Binding a mixed-charge surface on a bacterial antidote protein

A surface that places acids, bases and hydrocarbon side by side poses a chemical problem: a binder has to cover the nonpolar parts while compensating each charge that it strips of water. The site considered here, on a bacterial plasmid maintenance system antidote protein of the XRE family, was of this kind, and the binder was a nanobody. All structures and effects described are computational predictions, and none rests on a measurement.

Target sequence: MTRITTHPGEILKEEFMVPYELSASKLSGYLGVPLSRITEIVREKRGVSADTAIRLAKFFGTTPEFWTNLQARHDFSKIQAEKKTELQRIPTCQEVGACMVS

Starting nanobody: QVQLQESGGGLVQPGGSLRLSCAASGFISSLTEESWVRQAPGEGREWVSWIKSASGRIYYARSVKGRFTIARDNVKNTLYLLMDSLKSDDTAVYYCAREQLTITDGTVYYHWGQGTQVTVSS

The predicted pose of the binder on its target:
């Protein structure tokens, strides 16, 4: 298995919802979002959007960047793992002569 | 400030076994992952096994699954890697690492040990 960094849904579930005894149903109600948004994030089937990050930050007292940085880091690790060969084929601008200025 | 020290490496014959230990001193808040990473001469780093600290979920690289076992002793604050059925391809320096997540902005820091050499040779 290729290493992928922690999904924000794991952090939400294990570091926030479990210790505070918050179900997805209760949390979604407090955040004003559909239940499915929270359950899918916790199951790591959906990412944390900017909208969700702001709501989580307000409710839990984090910054929005706490959530969006976790998500971005996870997304990068996932794509780099899944598409390694494809991405390695991308040339640099210099290698193709497109960014040479004289 | 946390300090990590690996031990238990050495020279072993193919098919042999070793147990690596990674003792940690000091305190890490918001630990999110503990891992073993290896680097063979002239190669990049390869994550061989890791534990997601929040969930307790354990993962293995395909190259070592079924042969290696990661374990943690919370009392001794020590991470272990039990390596069985060793192959020459397992020859590398093995590092332990701990991933720390800052609560304020989600910046990630890795704490690395100095490494322990494992050599599998007949």

Residues are numbered sequentially along each chain, without an antibody numbering scheme. The target offered an N-terminal loop running from M1 to T6, a helix bearing E10, I11, E14 and E15, and, just beyond T63, another helix bearing F66, N69, L70 and R73.

In the starting model, the nanobody surrounded target R3 with E33, W47, W50, E99 and Y110. Its CDR2 loop reached the target's glutamates, while CDR3 lay along the region from T63 to R73. Each variant was made from, and compared with, the best design up to that point, called the parent sequence.

The first variant combined D105S and V108W in CDR3 and was expected to reduce affinity. In the parent sequence, the backbone of D105 had hydrogen-bonded to target N69, and V108 had rested against target R73. The variant could not be placed reliably on the target. Tryptophan may have been too bulky for the valine's place, but the effects of the two changes could not be separated.

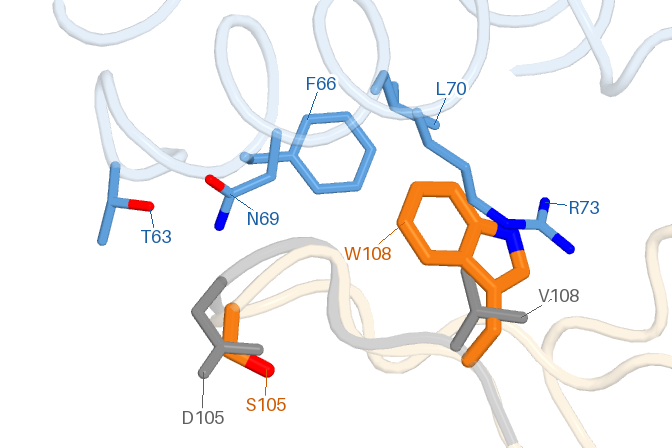
V108W and D105S near target T63, F66, N69, L70 and R73, with old side chains in gray, new ones in orange and target residues in blue. The close-ups each come from a single predicted structure, whose polar contacts are dashed; a bond that most other predictions lack is treated as absent in the text.

L101K, also in CDR3, was predicted to be beneficial. The leucine had lain against target F66 and L70. Lysine kept those contacts, reached target I11 and formed a salt bridge with target E15, although binder A54 lost touch with E15 and binder I103 with F66. Lysine probably suited this boundary because its methylene chain could cover hydrophobic surface while its amine met an acid. The change was carried forward.

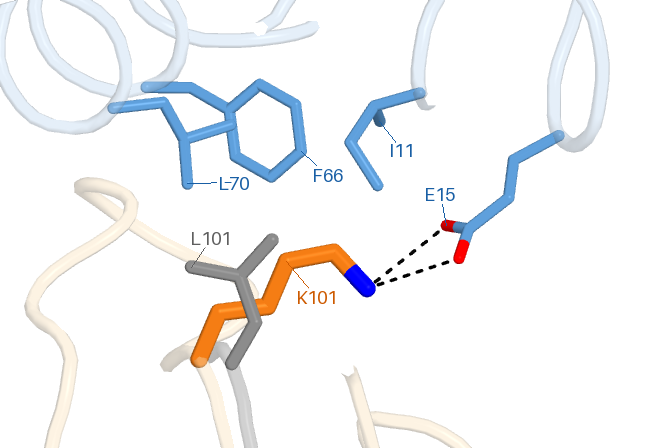
L101K with target I11, E15, F66 and L70.

A large loss of affinity was expected from W50Q in CDR2. The tryptophan had spread across target M1, T2 and R3, and with glutamine no dependable binding mode emerged. A flexible amide presumably could not replace the broad, rigid indole as a platform for the target's N-terminus.

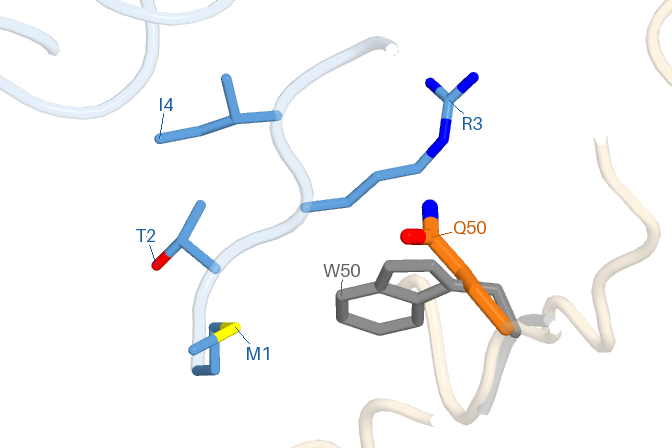
W50Q laid onto the parent pose, beside target M1, T2, R3 and I4.

Together, E99D and D105Q were predicted to be strongly deleterious. Binder E99 had formed a salt bridge with target R3, and the backbone of D105 had bonded to target N69. The variant's position on the target was uncertain. Aspartate, one methylene shorter than glutamate, may have fallen short of the arginine, though the change at 105 could equally have been responsible.

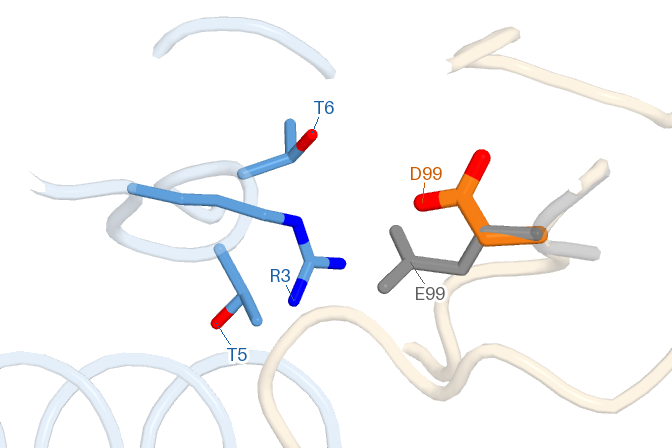
E99D superimposed on the parent pose, with target R3, T5 and T6.

T32R, in CDR1, was expected to reduce affinity. The threonine had only grazed target T6, whereas arginine lay against target I11 and paired with target E15. The nanobody shifted, however: its W50 left target M1 and T2, and its K52 lost a hydrogen bond to the backbone of target I4 and approached the like charge of target R3. The new salt bridge apparently did not repay this disturbance.

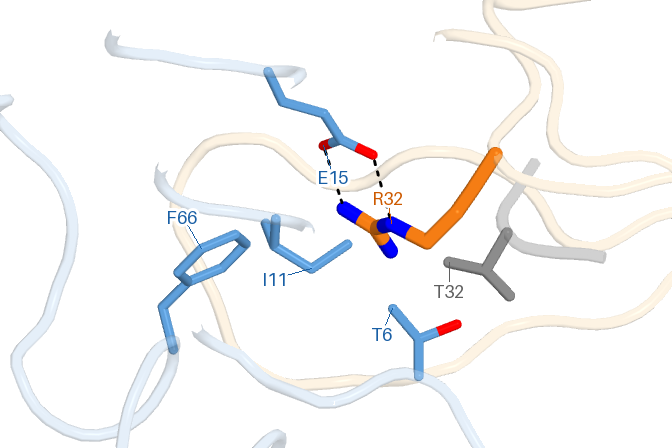
T32R with target T6, I11, E15 and F66.

D105N was predicted to be highly deleterious. The parent's backbone hydrogen bond from this position to target N69 gave way to a model with no trustworthy interface. Asparagine has nearly the shape of aspartate and could in principle make the same backbone bond, so the contacts did not explain the loss.

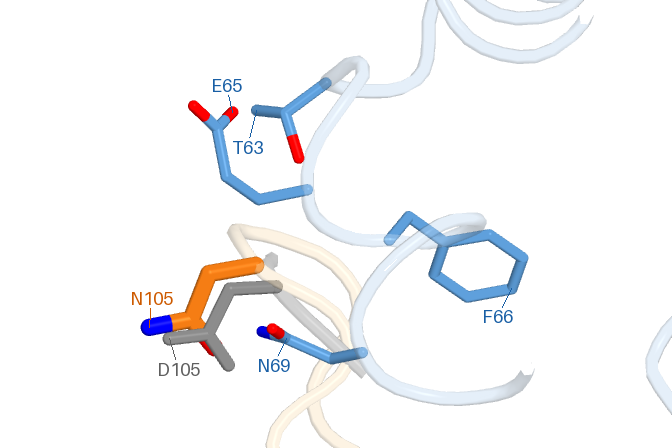
D105N near target T63, E65, F66 and N69.

In CDR2, S55T was expected to reduce affinity sharply. The serine had fitted against target E10, hydrogen-bonding to it through both backbone and side chain, and the variant found no settled orientation. Threonine retains the hydroxyl, but its added methyl group may have crowded this close arrangement or turned the hydroxyl away.

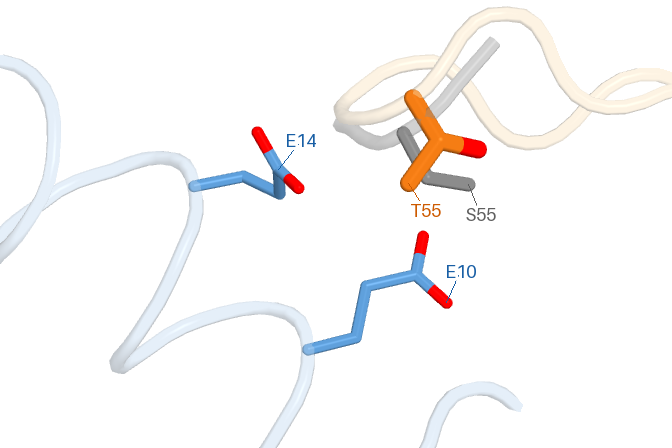
S55T laid onto the parent pose, with target E10 and E14.

The CDR3 change T102N was expected to enhance affinity. Threonine and asparagine alike only brushed target F66, but elsewhere binder A54 regained its contact with target E15. The effect may have been indirect, perhaps through loop conformation, since the residue's own contacts offered no explanation. T102N joined L101K in the parent sequence.

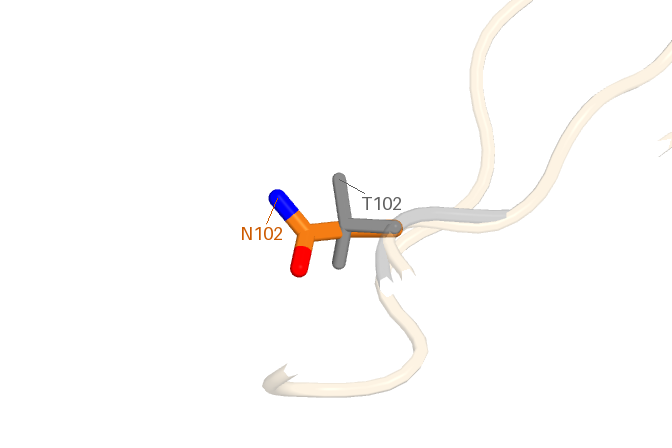
T102N, with no target residue close enough to be drawn.

Pairing K52S with V108P was predicted to be strongly deleterious. Binder K52 had hydrogen-bonded to target T6 and the backbone of target I4 while lying against target E10, and V108 had contacted target R73. No reliable complex was obtained. Serine lacks the reach of lysine, and proline restricts the backbone, so either could have contributed.

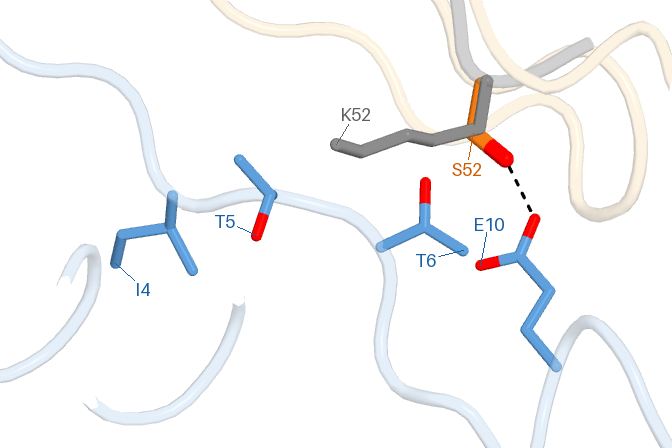
K52S from the double variant, with target I4, T5, T6 and E10.

K52S alone was also expected to reduce affinity greatly. Again the nanobody had no well-defined placement, so the proline was not needed for a large predicted loss. A short serine probably could not span the distance to target I4 and T6, and it removed a positive charge from beside target E10.

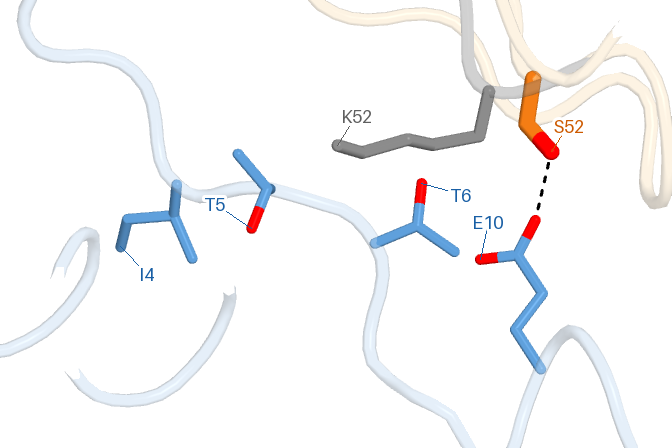
K52S as a single change, with target I4, T5, T6 and E10.

A strongly deleterious effect was predicted for W50Y. In this parent the tryptophan covered target T2 and R3, whereas the tyrosine variant gave no convincing arrangement. Taken with W50Q, this suggested that the size and shape of the indole mattered, and that an aromatic ring as such was insufficient.

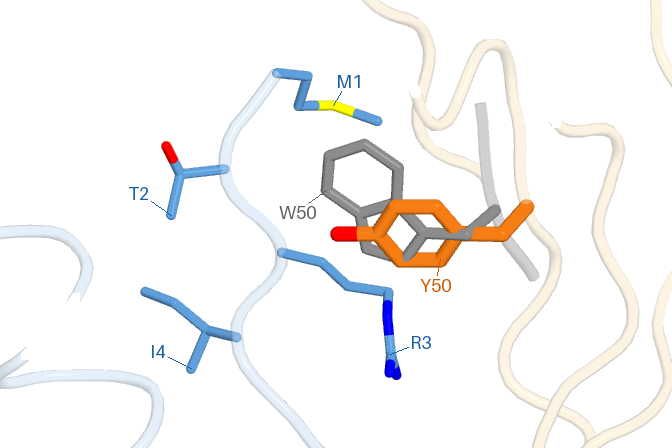
W50Y beside target M1, T2, R3 and I4.

Combining E33A with W50Y was likewise expected to reduce affinity severely. Binder E33 had lain against target R3 and formed a salt bridge with it, so this variant altered both an acidic and an aromatic partner of that arginine. Its binding mode was unresolved. Because W50Y was already so costly alone, the alanine's share could not be judged.

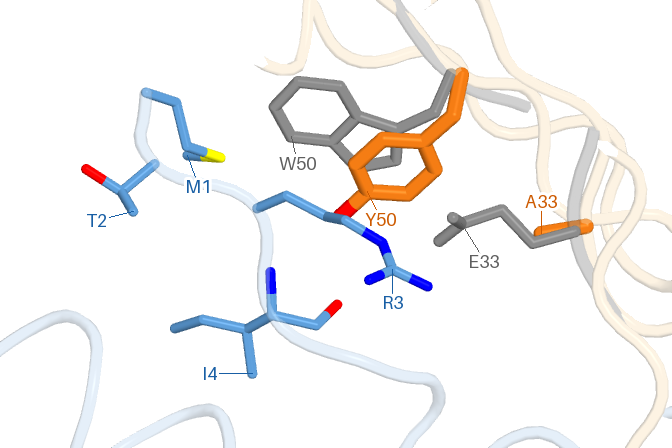
W50Y and E33A superimposed on the parent pose, with target M1, T2, R3 and I4.

The variant carrying D105K and Y110E was predicted to be strongly beneficial. Y110 had touched and hydrogen-bonded to target R3 and R73, and glutamate formed salt bridges with both. K105 gave up the backbone bond to target N69 and merely skimmed target T63. Nearby, binder I103 gained backbone hydrogen bonds to T63 and returned to target F66, while packing was lost between binder E33 and target R3, binder K52 and target E10, and binder K101 and target L70.

An acid between the arginines was a plausible source of the gain, but so was the closer seating of CDR3, and neither change was tested alone. Both passed into the parent sequence, which also showed that aspartate was not indispensable at 105.

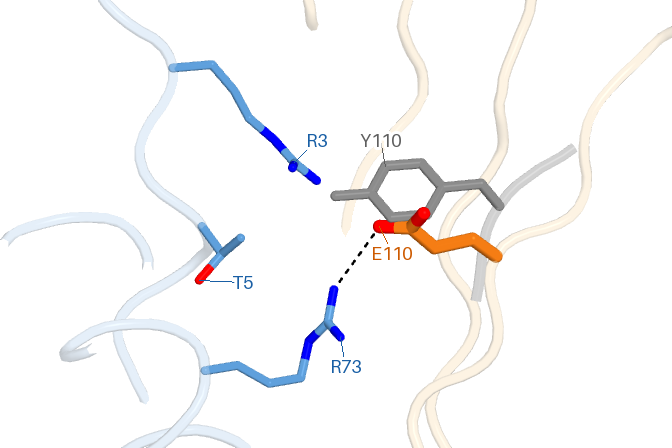
Y110E with target R3, T5 and R73.

W50Y together with K52R was expected to reduce affinity substantially. Tyrosine touched only target R3, where tryptophan had also covered M1 and T2. Arginine kept the bond to the backbone of target I4 and gained a salt bridge with target E10, but left target T6, which bonded to binder E33 instead. Binder A54, Y59 and T104 lost their respective contacts with target E10, M1 and T63. The reduced coverage of the N-terminus fitted the earlier results at position 50, leaving the arginine's own effect unknown.

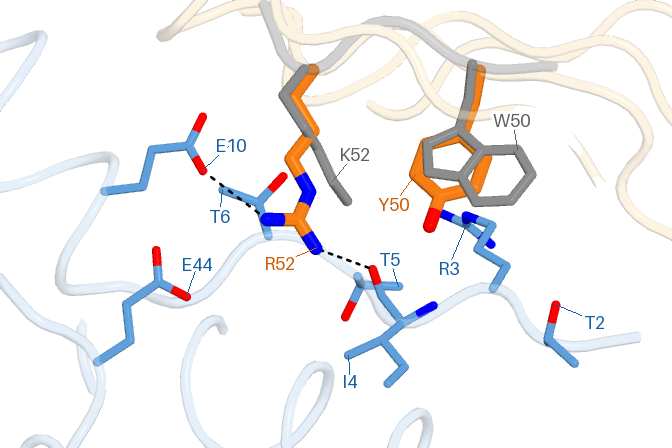
K52R and W50Y with target T2 through T6, E10 and E44.

T104L, combined with the reversion E110Y, was predicted to be highly deleterious. Leucine preserved the threonine's backbone hydrogen bond to target T63. Tyrosine replaced the salt bridges to target R3 and R73 with a hydrogen bond to R3, against which binder E33 packed once more. This supported a role for the charge at 110, although a cost from the leucine could not be excluded.

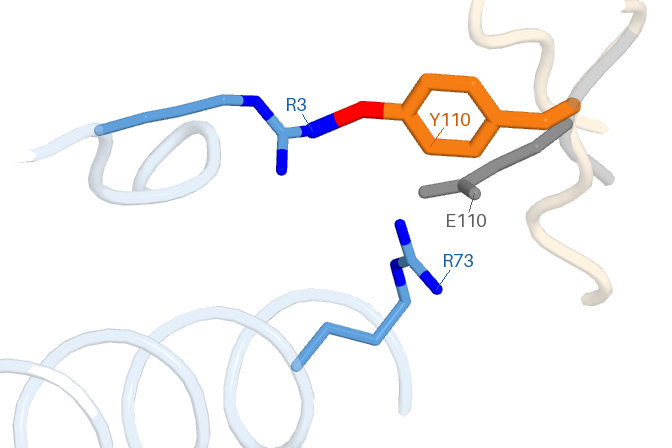
E110Y with target R3 and R73.

A large reduction in affinity was expected for E33N with S55R. Asparagine exchanged the salt bridge to target R3 for hydrogen bonds to target R3 and T6 and packing against R3 and T5. Arginine abandoned the serine's hold on target E10 and engaged target E14 instead. Binder S35 gained a hydrogen bond and K52 rearranged its own, while W50 lost target T2 and A54 lost target E10. The new polar contacts seemingly could not make up for those surrendered, though neither change could be blamed individually.

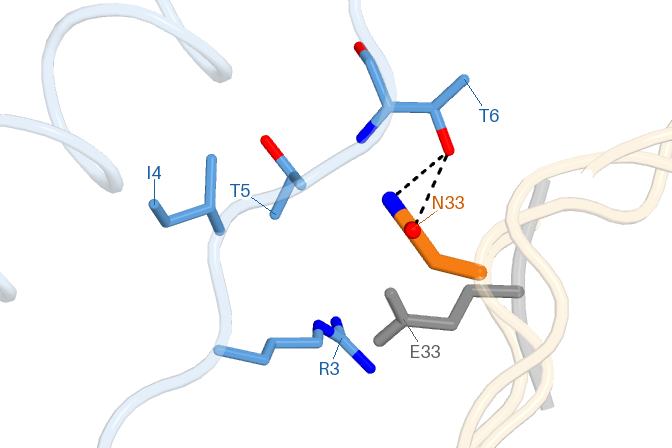
E33N with target R3, I4, T5 and T6.

E33D was predicted to be strongly deleterious. The glutamate had formed a salt bridge with target R3, and with aspartate the complex could not be modelled with any certainty. Since the charge was unchanged, the likely difficulty was a side chain too short to position its carboxylate at the arginine.

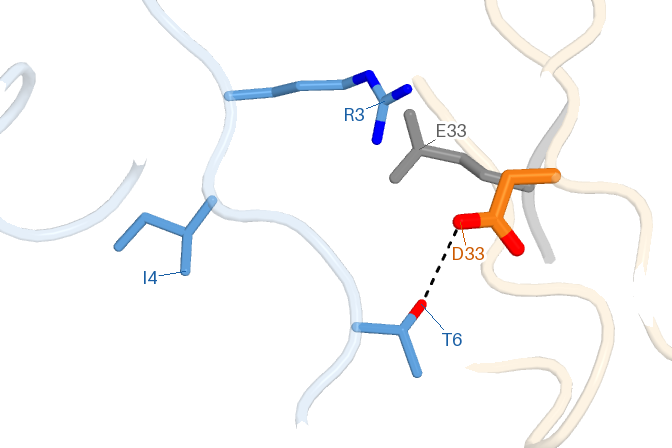
E33D with target R3, I4 and T6.

The best design overall carried L101K, T102N, D105K and Y110E, all in CDR3. Its interface was modelled with confidence, and its predicted binding was far better than that of the starting nanobody.

Final sequence: QVQLQESGGGLVQPGGSLRLSCAASGFISSLTEESWVRQAPGEGREWVSWIKSASGRIYYARSVKGRFTIARDNVKNTLYLLMDSLKSDDTAVYYCAREQKNITKGTVYEHWGQGTQVTVSS

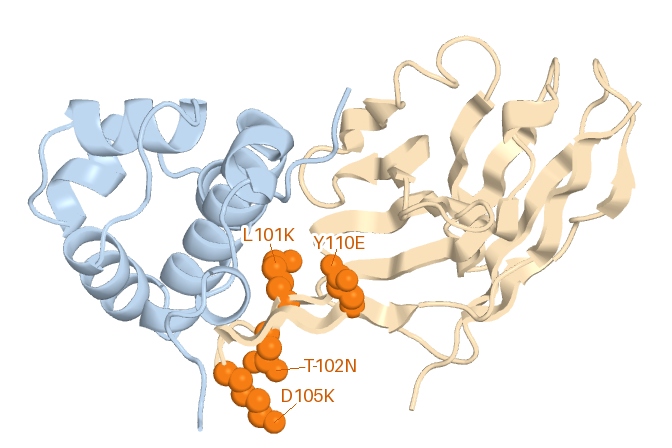
The whole final complex, with the target in pale blue, the binder in pale orange and side chains that differ from the start as orange spheres.

For this target, the predictions favored a binder that met target R3 and R73 with long acidic side chains: glutamate at 33 for R3, and glutamates at 99 and 110 for both. They favored tryptophan at 50 across the target's N-terminus, lysine at 52 reaching target I4 and T6, and a small serine at 55 against target E10. Lysine at 101 suited the border between target I11 and F66 and the acidic E15, while the CDR3 backbone held target T63 and N69. Asparagine was preferred to threonine at 102 for no evident reason, and lysine at 105 was supported only in company with glutamate at 110.

The predictions argued against shortening the side chains at 33 and 52, replacing the indole at 50, branching at 55, or adding an arginine at 32 that displaced established contacts. Even changes as conservative as E33D, S55T, W50Y and D105N carried large predicted costs, so chemical resemblance was a poor guide to what this site would accept.